User: The target is a bacterial methylenetetrahydrofolate reductase, possibly just one domain of it, and the binder is an antibody Fv.

Target: MVARLNSGQDLGGSPIGTAAAFSIGVGANPVAVDPERERSRFRWKVEAGAEWAITQPVFDAEALFRFLDFAEPFGIPVLAGIWPLRSLRNAEFMAHEVPGVFVPPAILARMGRWTAAEDQVKEGLAIAQELVAAVRPRVKGLQIAAPLGQVDLLEDLLGAAKGGA

Starting design: VH: QVQLVQSGAEVKKPGSSVKVSCKASGYTFPIYYDNWVRQAPGQGLEWMGEIVTALDRLYYNEKFKAKATITADKSTSTAYMELSSLRSEDTAVYYCARIEYIAAGMKDYWGQGTTVTVSS VL: DIQMTQSPSSLSASVGDRVTITCRASQDISKHLNWYQQKPGKAPKLLIYYASVLQSGVPSRFSGSGSGTDFTFTISSLQPEDIATYFCQQLKGNPITFGGGTKVEIK

Predicted complex (target, then binder):
Amino acid sequence: MVARLNSGQDLGGSPIGTAAAFSIGVGANPVAVDPERERSRFRWKVEAGAEWAITQPVFDAEALFRFLDFAEPFGIPVLAGIWPLRSLRNAEFMAHEVPGVFVPPAILARMGRWTAAEDQVKEGLAIAQELVAAVRPRVKGLQIAAPLGQVDLLEDLLGAAKGGA
Amino acid sequence: QVQLVQSGAEVKKPGSSVKVSCKASGYTFPIYYDNWVRQAPGQGLEWMGEIVTALDRLYYNEKFKAKATITADKSTSTAYMELSSLRSEDTAVYYCARIEYIAAGMKDYWGQGTTVTVSS
Amino acid sequence: DIQMTQSPSSLSASVGDRVTITCRASQDISKHLNWYQQKPGKAPKLLIYYASVLQSGVPSRFSGSGSGTDFTFTISSLQPEDIATYFCQQLKGNPITFGGGTKVEIK
Repeated sequence: MVARLNSGQDLGGSPIGTAAAFSIGVGANPVAVDPERERSRFRWKVEAGAEWAITQPVFDAEALFRFLDFAEPFGIPVLAGIWPLRSLRNAEFMAHEVPGVFVPPAILARMGRWTAAEDQVKEGLAIAQELVAAVRPRVKGLQIAAPLGQVDLLEDLLGAAKGGA
Repeated sequence: QVQLVQSGAEVKKPGSSVKVSCKASGYTFPIYYDNWVRQAPGQGLEWMGEIVTALDRLYYNEKFKAKATITADKSTSTAYMELSSLRSEDTAVYYCARIEYIAAGMKDYWGQGTTVTVSS
Repeated sequence: DIQMTQSPSSLSASVGDRVTITCRASQDISKHLNWYQQKPGKAPKLLIYYASVLQSGVPSRFSGSGSGTDFTFTISSLQPEDIATYFCQQLKGNPITFGGGTKVEIK
């Protein structure tokens, strides 16, 4: 079991040379369809040895805060997943095709204001920057997913995470 | 709550210009969308343009691009629209409206309207 | 420009009646449609955004539906304070455009 390997011993209790430092991370879903089931699953994961959690992509900071209030007594760090939307089509895919992700209608409306791809990318970055600013005081870190070939977008978002408030 | 207060009613002669102000007060998000909408007497609503100062974007309805100049002063939280070469058909109520997108919703805030009357 | 054809242009109904207003877009706008209420001498007020999402603080008797080109706004039980002109607005294309409005009166 992973917890015994983190102690520098194999499953039988024998030393395995240099101690392997494994960190047990788990996923969490602040907007799960069944919140009580998700909370029960999170409790079991922590009891099984989870040392940190990363959320599904956050598009609703208040939903995240309610989850963090529930998770606080367990004492493990929670990292917020941040997914910069790059287009209306990308936002709709996240909203309709990705299980466990909730994209508020207001975000879909906001992304749909623009037809030009460049404007949609700028809007998606703005949304991500707002979410980073809102959640940063309550989480131990951010997991930021940048689309391949979007280095300038990632640099802008990392600037907001490092210097923003 | 954001509150938008517009400059007062104006009576203008044909050929002159007018500058309508829209001052925002109260809490606002860092990114907001200031719109101008006109309503001629007994008519519906026409969108004139949008300025998004935080994103350095300014868009006009092409119908009004030669008539209207939309600007903003972020330091005073005031948006402006200047109408040039006024004609009688420019007689209308001019509204400013601020749109804010909150991750869980959308809020709209409207000024009280500024009546511009163009008559000789 | 995306033209919004709104009907009827006016209607009269009794308190408690169900009121239905429609908008048709000249091209597919998905769900990028809002509904506004404007009382005489007042600025418009957003009631519904994204075709069907009720704005915070708006009574539940108001609702919206539709996608693509055909949209419906409904007042399930008309109240005296609902006397107003109602406008749809599309936000999919530039310029943003409004429907012609529907004046709702009490009989």

Where is the site?

Model: It is a mostly helical surface, chiefly target Pro104 to Glu130, with Trp114 in a connecting loop. Binder residues carry the label HC (heavy chain) or LC (light chain), and unlabelled residues are the target's. Numbering is sequential along each chain. All structures and effects here come from computation, not experiment.

User: Does HC p.Tyr33His/p.Arg57Tyr/p.Tyr101Lys help or hurt?

Model: It is predicted to hurt badly. In the starting design, HC Tyr33 in CDR-H1 hydrogen-bonds to target Arg110 and Glu123 and rests against Trp114. HC Arg57 in CDR-H2 lies against Trp114 and Asp119, and HC Tyr101 in CDR-H3 against Arg110. The mutant cannot be placed reliably on the target, and no single replacement can be blamed. The start remains the working design, the best so far and the basis for comparison.

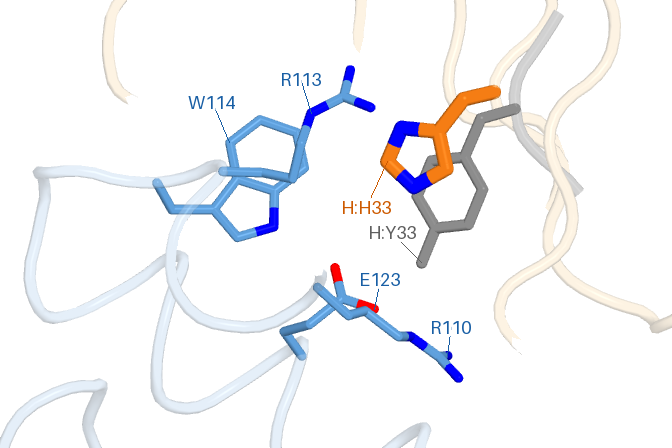
HC p.Tyr33His overlaid on the earlier pose, with the old side chain gray, the new one orange, and target Arg110, Arg113, Trp114 and Glu123 blue. Here and below, any dashes link polar atoms that lie close in one sampled model; the text counts only contacts that most of the models share.

User: What does HC p.Tyr101Glu do to binding?

Model: It greatly weakens predicted binding, leaving no dependable model of the complex. A glutamate might seem a natural partner for target Arg110, but opposite charges help only when the geometry lets them meet. The tyrosine's packing against that arginine may be worth more than a negative charge.

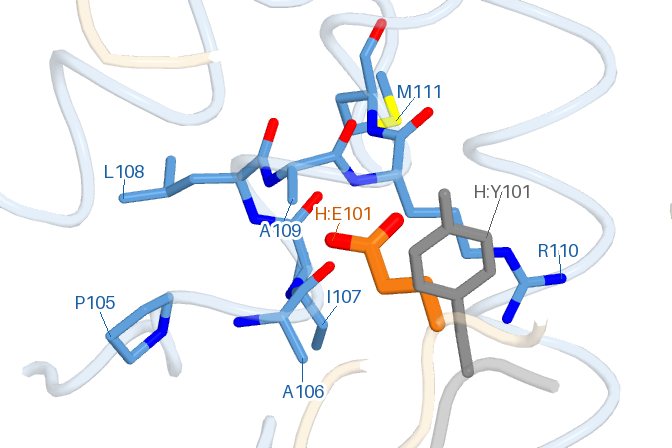
HC p.Tyr101Glu overlaid on the earlier pose, beside target Pro105 through Met111.

User: Any binding benefit from HC p.Arg57Asp/p.Gly105Gln/p.Met106Ile?

Model: None. It's a large predicted liability. In CDR-H3 of the working design, HC Gly105 only grazes target Ala106, and HC Met106 has no consistent partner. Replacing HC Arg57 with an acid could repel target Asp119, but the mutant's placement is uncertain and the other replacements may contribute.

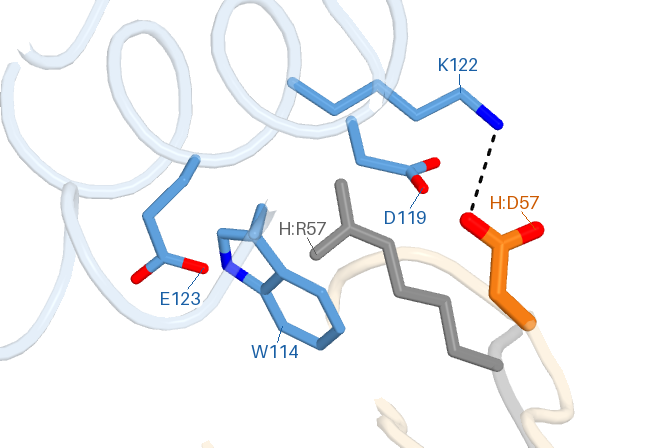
HC p.Arg57Asp with target Trp114, Asp119, Lys122 and Glu123.

User: Evaluate HC p.Arg57Gly/p.Tyr101Thr with LC p.Leu91Gln: better binder, worse binder, or equivalent?

Model: About equivalent, as modelled. HC Gly57 gives up the contacts with target Trp114 and Asp119, while HC Thr101 still touches Arg110 and adds a hydrogen bond to it. In CDR-L3, LC Gln91 trades leucine's packing against Arg113 for a hydrogen bond to the Ala109 backbone. HC Leu55 also meets Lys122, and LC Ile96 meets Arg113. Gains and losses may cancel, and the mutant is not carried forward.

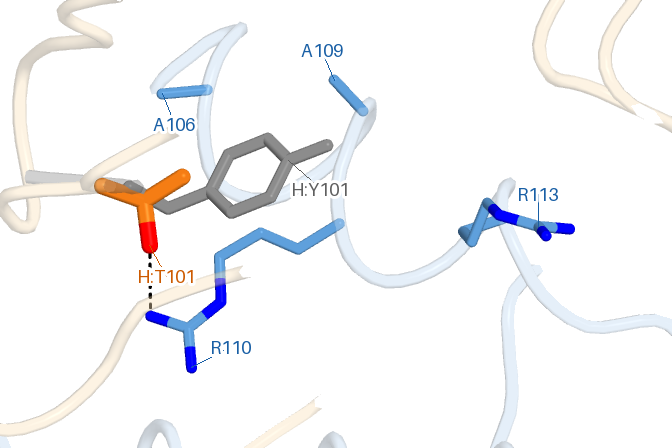
HC p.Tyr101Thr with target Ala106, Ala109, Arg110 and Arg113.

User: Explain what HC p.Arg57Trp does to binding.

Model: It severely impairs computed binding. Arginine offers a flexible stalk to target Trp114 and a positive tip near Asp119. A broad, rigid indole may not fit that space, though no trustworthy complex emerges to show a clash.

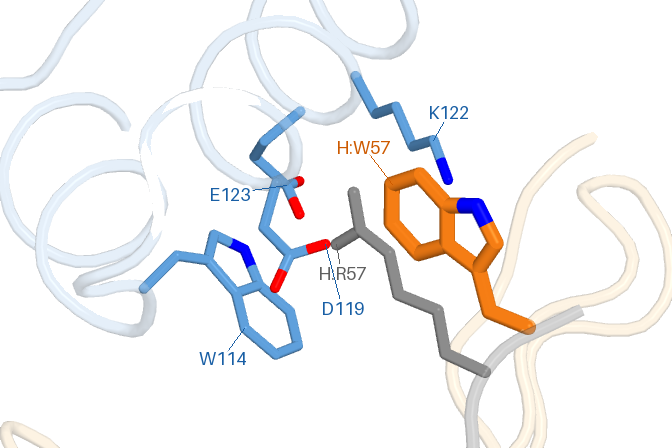
HC p.Arg57Trp with target Trp114, Asp119, Lys122 and Glu123.

User: Does HC p.Met106Tyr help or hurt?

Model: It hurts in the prediction. HC Met106 makes no lasting contact with the target and the mutant's position is unresolved, so contacts don't explain the loss. The ring might disturb the shape of CDR-H3.

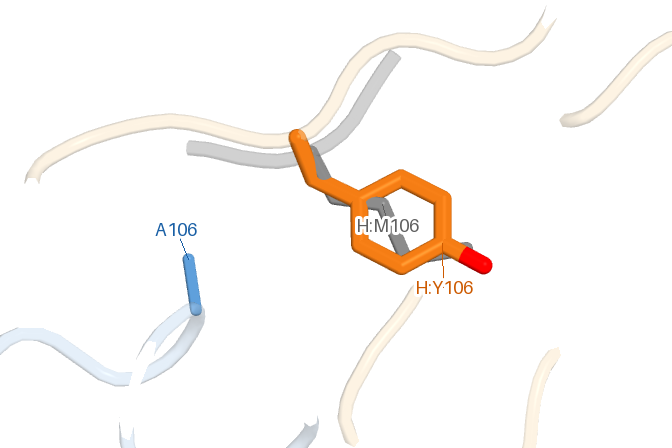
HC p.Met106Tyr with target Ala106.

User: What does HC p.Arg57Pro do to binding?

Model: It sharply weakens modelled binding, and no convincing arrangement is found. Proline lacks arginine's reach toward target Trp114 and Asp119, but so does the glycine tolerated earlier in combination. Proline's constraint on the CDR-H2 backbone is therefore a likelier cause.

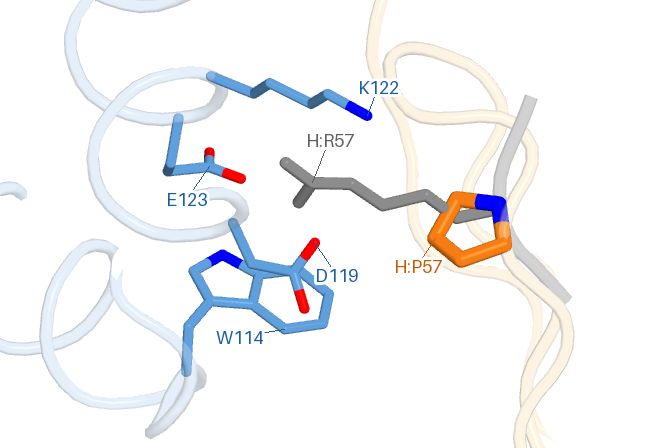
HC p.Arg57Pro with target Trp114, Asp119, Lys122 and Glu123.

User: Any binding benefit from HC p.Tyr59Gly?

Model: No notable benefit or harm is predicted. This CDR-H2 tyrosine leans on target Trp114 and hydrogen-bonds to Asp119, and glycine does neither. Meanwhile HC Tyr101 gains contact with Arg113 as LC Leu91 loses it. HC Tyr59 thus looks dispensable despite its contacts. The working design is unchanged.

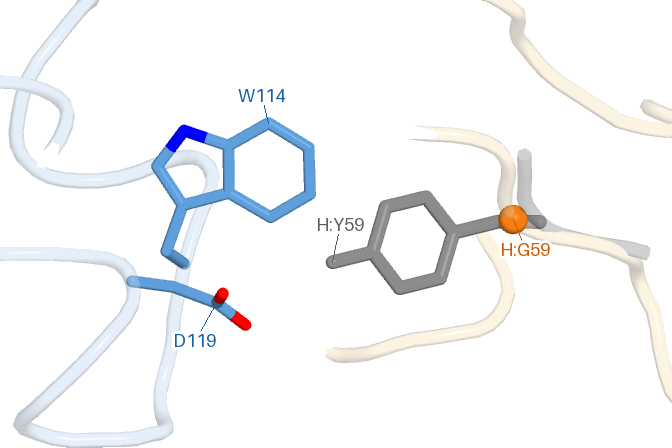
HC p.Tyr59Gly with target Trp114 and Asp119.

User: Evaluate HC p.Ile31Tyr/p.Tyr33Glu/p.Tyr101Asp: better, worse, or equivalent?

Model: A far worse predicted binder, with no reliable placement. It removes the side chains behind HC Ile31's contact with target Ala126, HC Tyr33's hydrogen bonds and HC Tyr101's contact with Arg110. HC Glu33 could repel Glu123, and HC Asp101 recalls the unfavorable glutamate there, but their shares can't be separated.

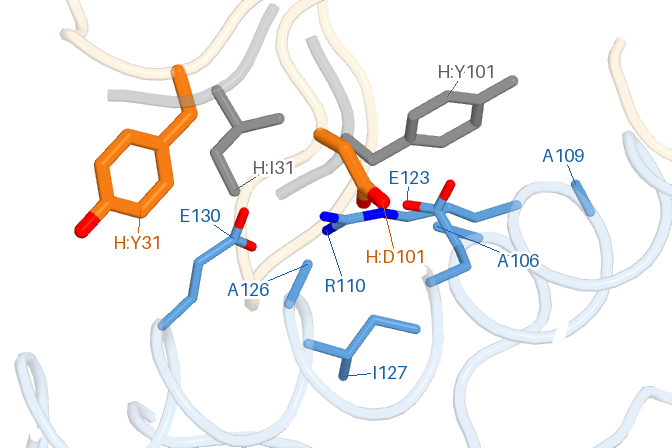
HC p.Ile31Tyr/p.Tyr101Asp overlaid on the earlier pose, near target Ala106, Arg110, Glu123, Ala126 and Glu130.

User: Explain what HC p.Leu55Phe/p.Arg57Lys with LC p.Tyr50Trp does to binding.

Model: It is expected to impair binding. In the working design, LC Tyr50 in CDR-L2 covers a nonpolar patch of target Pro105, Leu108 and Ala109, while HC Leu55 in CDR-H2 just brushes Glu123 and Ala126. Larger rings may crowd these spots, and HC Lys57 keeps the charge near Asp119 but loses arginine's flat tip. Without a credible mutant complex, the cause stays open.

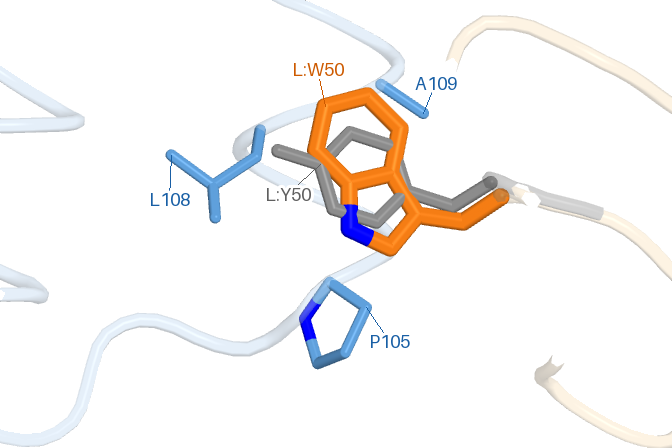
LC p.Tyr50Trp with target Pro105, Leu108 and Ala109.

User: Does HC p.Ile31Leu help or hurt?

Model: It hurts predicted binding greatly, and the Fv no longer docks convincingly. The modest contact of HC Ile31 with target Ala126 doesn't explain so large a loss. Isoleucine branches at the beta carbon and leucine one carbon farther out, so shape near the CDR-H1 backbone may matter.

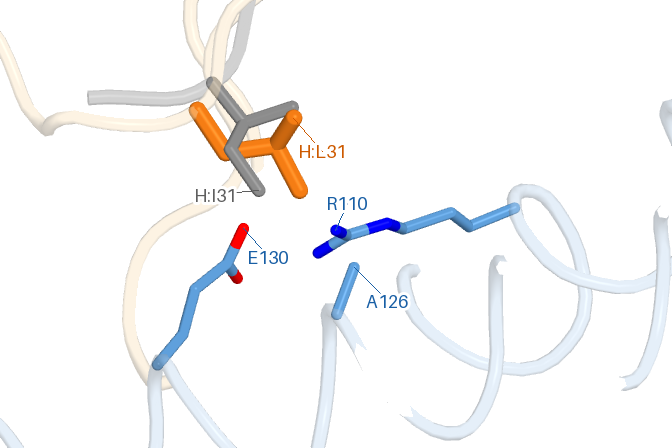
HC p.Ile31Leu with target Arg110, Ala126 and Glu130.

User: What does HC p.Arg57Asn do to binding?

Model: Nothing notable; computed binding holds steady. Packing against target Trp114 and Asp119 gives way to a hydrogen bond with Lys122. A small polar residue can apparently compensate by finding another partner, so positive charge is not essential here. The working design keeps arginine.

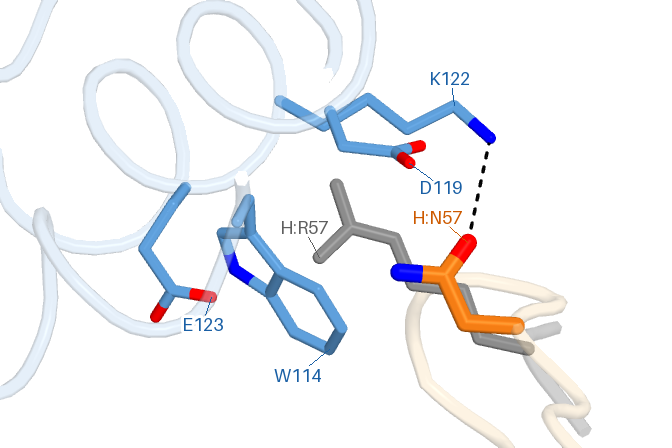
HC p.Arg57Asn with target Trp114, Asp119, Lys122 and Glu123.

User: Any binding benefit from LC p.His32Phe?

Model: Yes, a predicted benefit. Histidine at this CDR-L1 position touches only target Gly112, whereas phenylalanine also reaches Leu88 and Ala109. That surface is largely nonpolar, which plausibly suits a hydrophobic ring better than a polar imidazole. This mutant becomes the working design.

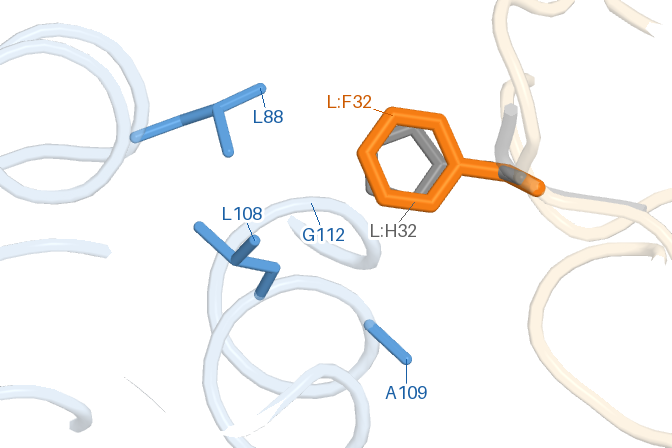
LC p.His32Phe with target Leu88, Leu108, Ala109 and Gly112.

User: Evaluate HC p.Ile31Thr: better, worse, or equivalent?

Model: A better binder, as modelled. The contact with target Ala126 is exchanged for a hydrogen bond to Glu130. Threonine keeps the beta branch that leucine and tyrosine lack and adds a hydroxyl that can donate to a carboxylate, which may explain the gain. It joins LC Phe32 in the working design.

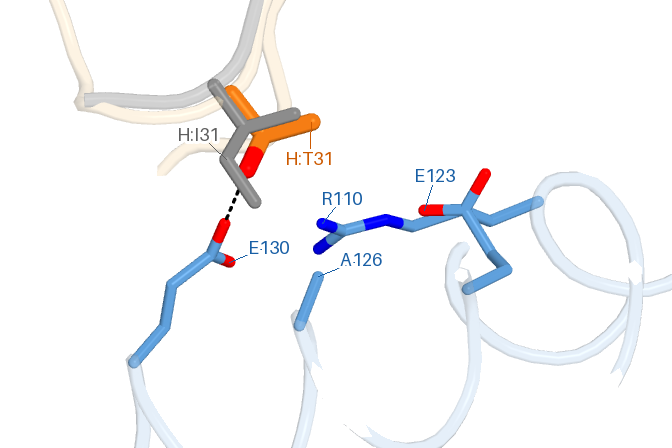
HC p.Ile31Thr with target Arg110, Glu123, Ala126 and Glu130.

User: Explain what HC p.Tyr33Val/p.Glu50Lys with LC p.Phe32Tyr does to binding.

Model: It strongly impairs predicted binding. HC Glu50 in CDR-H2 forms a salt bridge with target Arg113, which lysine would be expected to repel. HC Val33 cannot supply the hydrogen bonds to Arg110 and Glu123, and LC Tyr32 brings a hydroxyl to the patch around Leu88. Any of these could contribute, and the mutant's structure is too uncertain to decide. It is set aside.

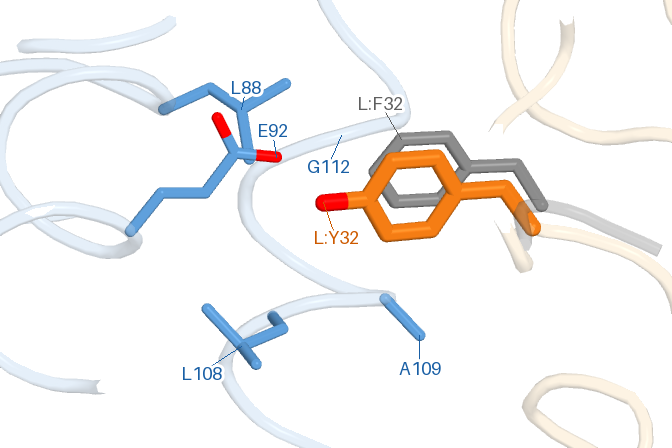
LC p.Phe32Tyr overlaid on the earlier pose, with target Leu88, Glu92, Leu108, Ala109 and Gly112.

User: Does HC p.Tyr59Arg/p.Ala103Asp with LC p.Pro95Ser help or hurt?

Model: It helps, by prediction. HC Arg59 loses tyrosine's hydrogen bond to target Asp119 but stays against Trp114 and bonds to the Arg113 backbone, despite the like charges. In CDR-H3, HC Ala103 only skims Glu62, and aspartate puts a seemingly unfavorable charge beside it. Neither proline nor serine at LC 95 holds a target contact.

Elsewhere, HC Leu55 gains Trp114, HC Tyr101 touches and hydrogen-bonds to Arg113, and HC Arg57 no longer sits near positive Lys122. These shifts may outweigh the new repulsions, though no replacement can be credited alone. All three enter the working design.

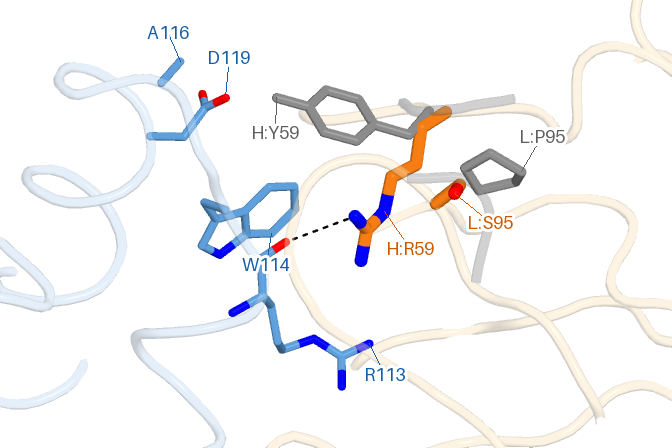
HC p.Tyr59Arg and LC p.Pro95Ser with target Arg113, Trp114, Ala116 and Asp119.

User: What does HC p.Leu55Ile do to binding?

Model: Nothing notable; predicted binding stays about level. Isoleucine keeps leucine's contacts with target Trp114, Lys122 and Glu123 and adds Asp119. HC Thr31 gains packing against Glu130 and LC Leu91 against Arg113, but HC Tyr33 loses it against Arg113 and Glu123, as does HC Arg57 against Asp119. Contacts seem merely redistributed, and leucine stays.

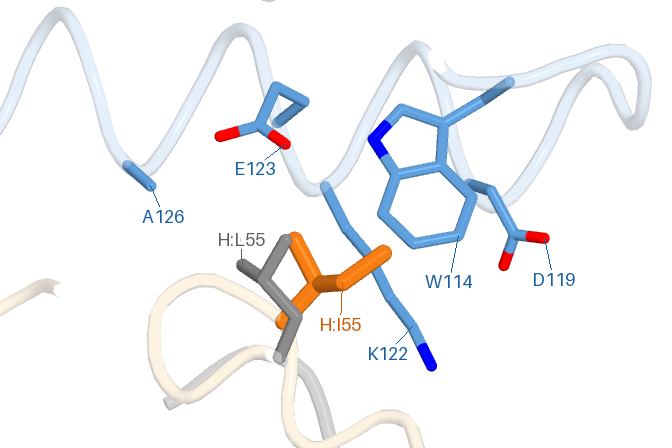
HC p.Leu55Ile with target Trp114, Asp119, Lys122, Glu123 and Ala126.

User: Which design is best overall?

Model: The one carrying HC p.Ile31Thr/p.Tyr59Arg/p.Ala103Asp and LC p.His32Phe/p.Pro95Ser. It is predicted to bind far better than the start, with a confidently modelled interface.

Final design: VH: QVQLVQSGAEVKKPGSSVKVSCKASGYTFPTYYDNWVRQAPGQGLEWMGEIVTALDRLRYNEKFKAKATITADKSTSTAYMELSSLRSEDTAVYYCARIEYIDAGMKDYWGQGTTVTVSS VL: DIQMTQSPSSLSASVGDRVTITCRASQDISKFLNWYQQKPGKAPKLLIYYASVLQSGVPSRFSGSGSGTDFTFTISSLQPEDIATYFCQQLKGNSITFGGGTKVEIK

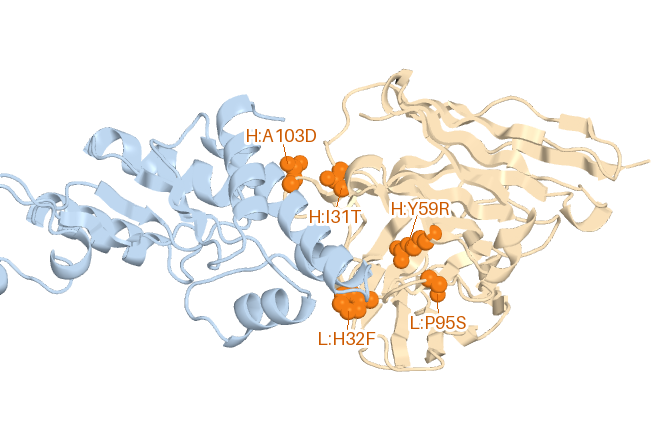
The whole final complex, with the target pale blue, the binder pale orange, and side chains that differ from the start as orange spheres.

User: What does this target want from a binder?

Model: The predictions favor polar partners for its charged residues: a small hydroxyl at HC 31 for target Glu130, tyrosine at HC 33 between Arg110 and Glu123, an acid at HC 50 for Arg113, and tyrosine at HC 101 against both arginines. HC Val52, HC Leu55, HC Arg57 and HC Arg59 surround Trp114, with HC Arg57 also forming a salt bridge to Asp119.

On the nonpolar side they favor aromatic rings: LC Phe32 over Leu88, Ala109 and Gly112, LC Tyr50 over Pro105, Leu108 and Ala109, and framework LC Tyr49 on Ala106. The gains from HC Thr31 and LC Phe32 are seen in isolation, whereas the case for HC Tyr33, HC Glu50 and LC Tyr50 rests on contacts and combined mutants.

They disfavor leucine at HC 31, tryptophan or proline at HC 57, glutamate at HC 101 and tyrosine at HC 106. Asparagine at HC 57, glycine at HC 59 and isoleucine at HC 55 are tolerated. Overall, they favor matching local shape as well as polarity, since neither a similar side chain nor an opposite charge ensures a fit.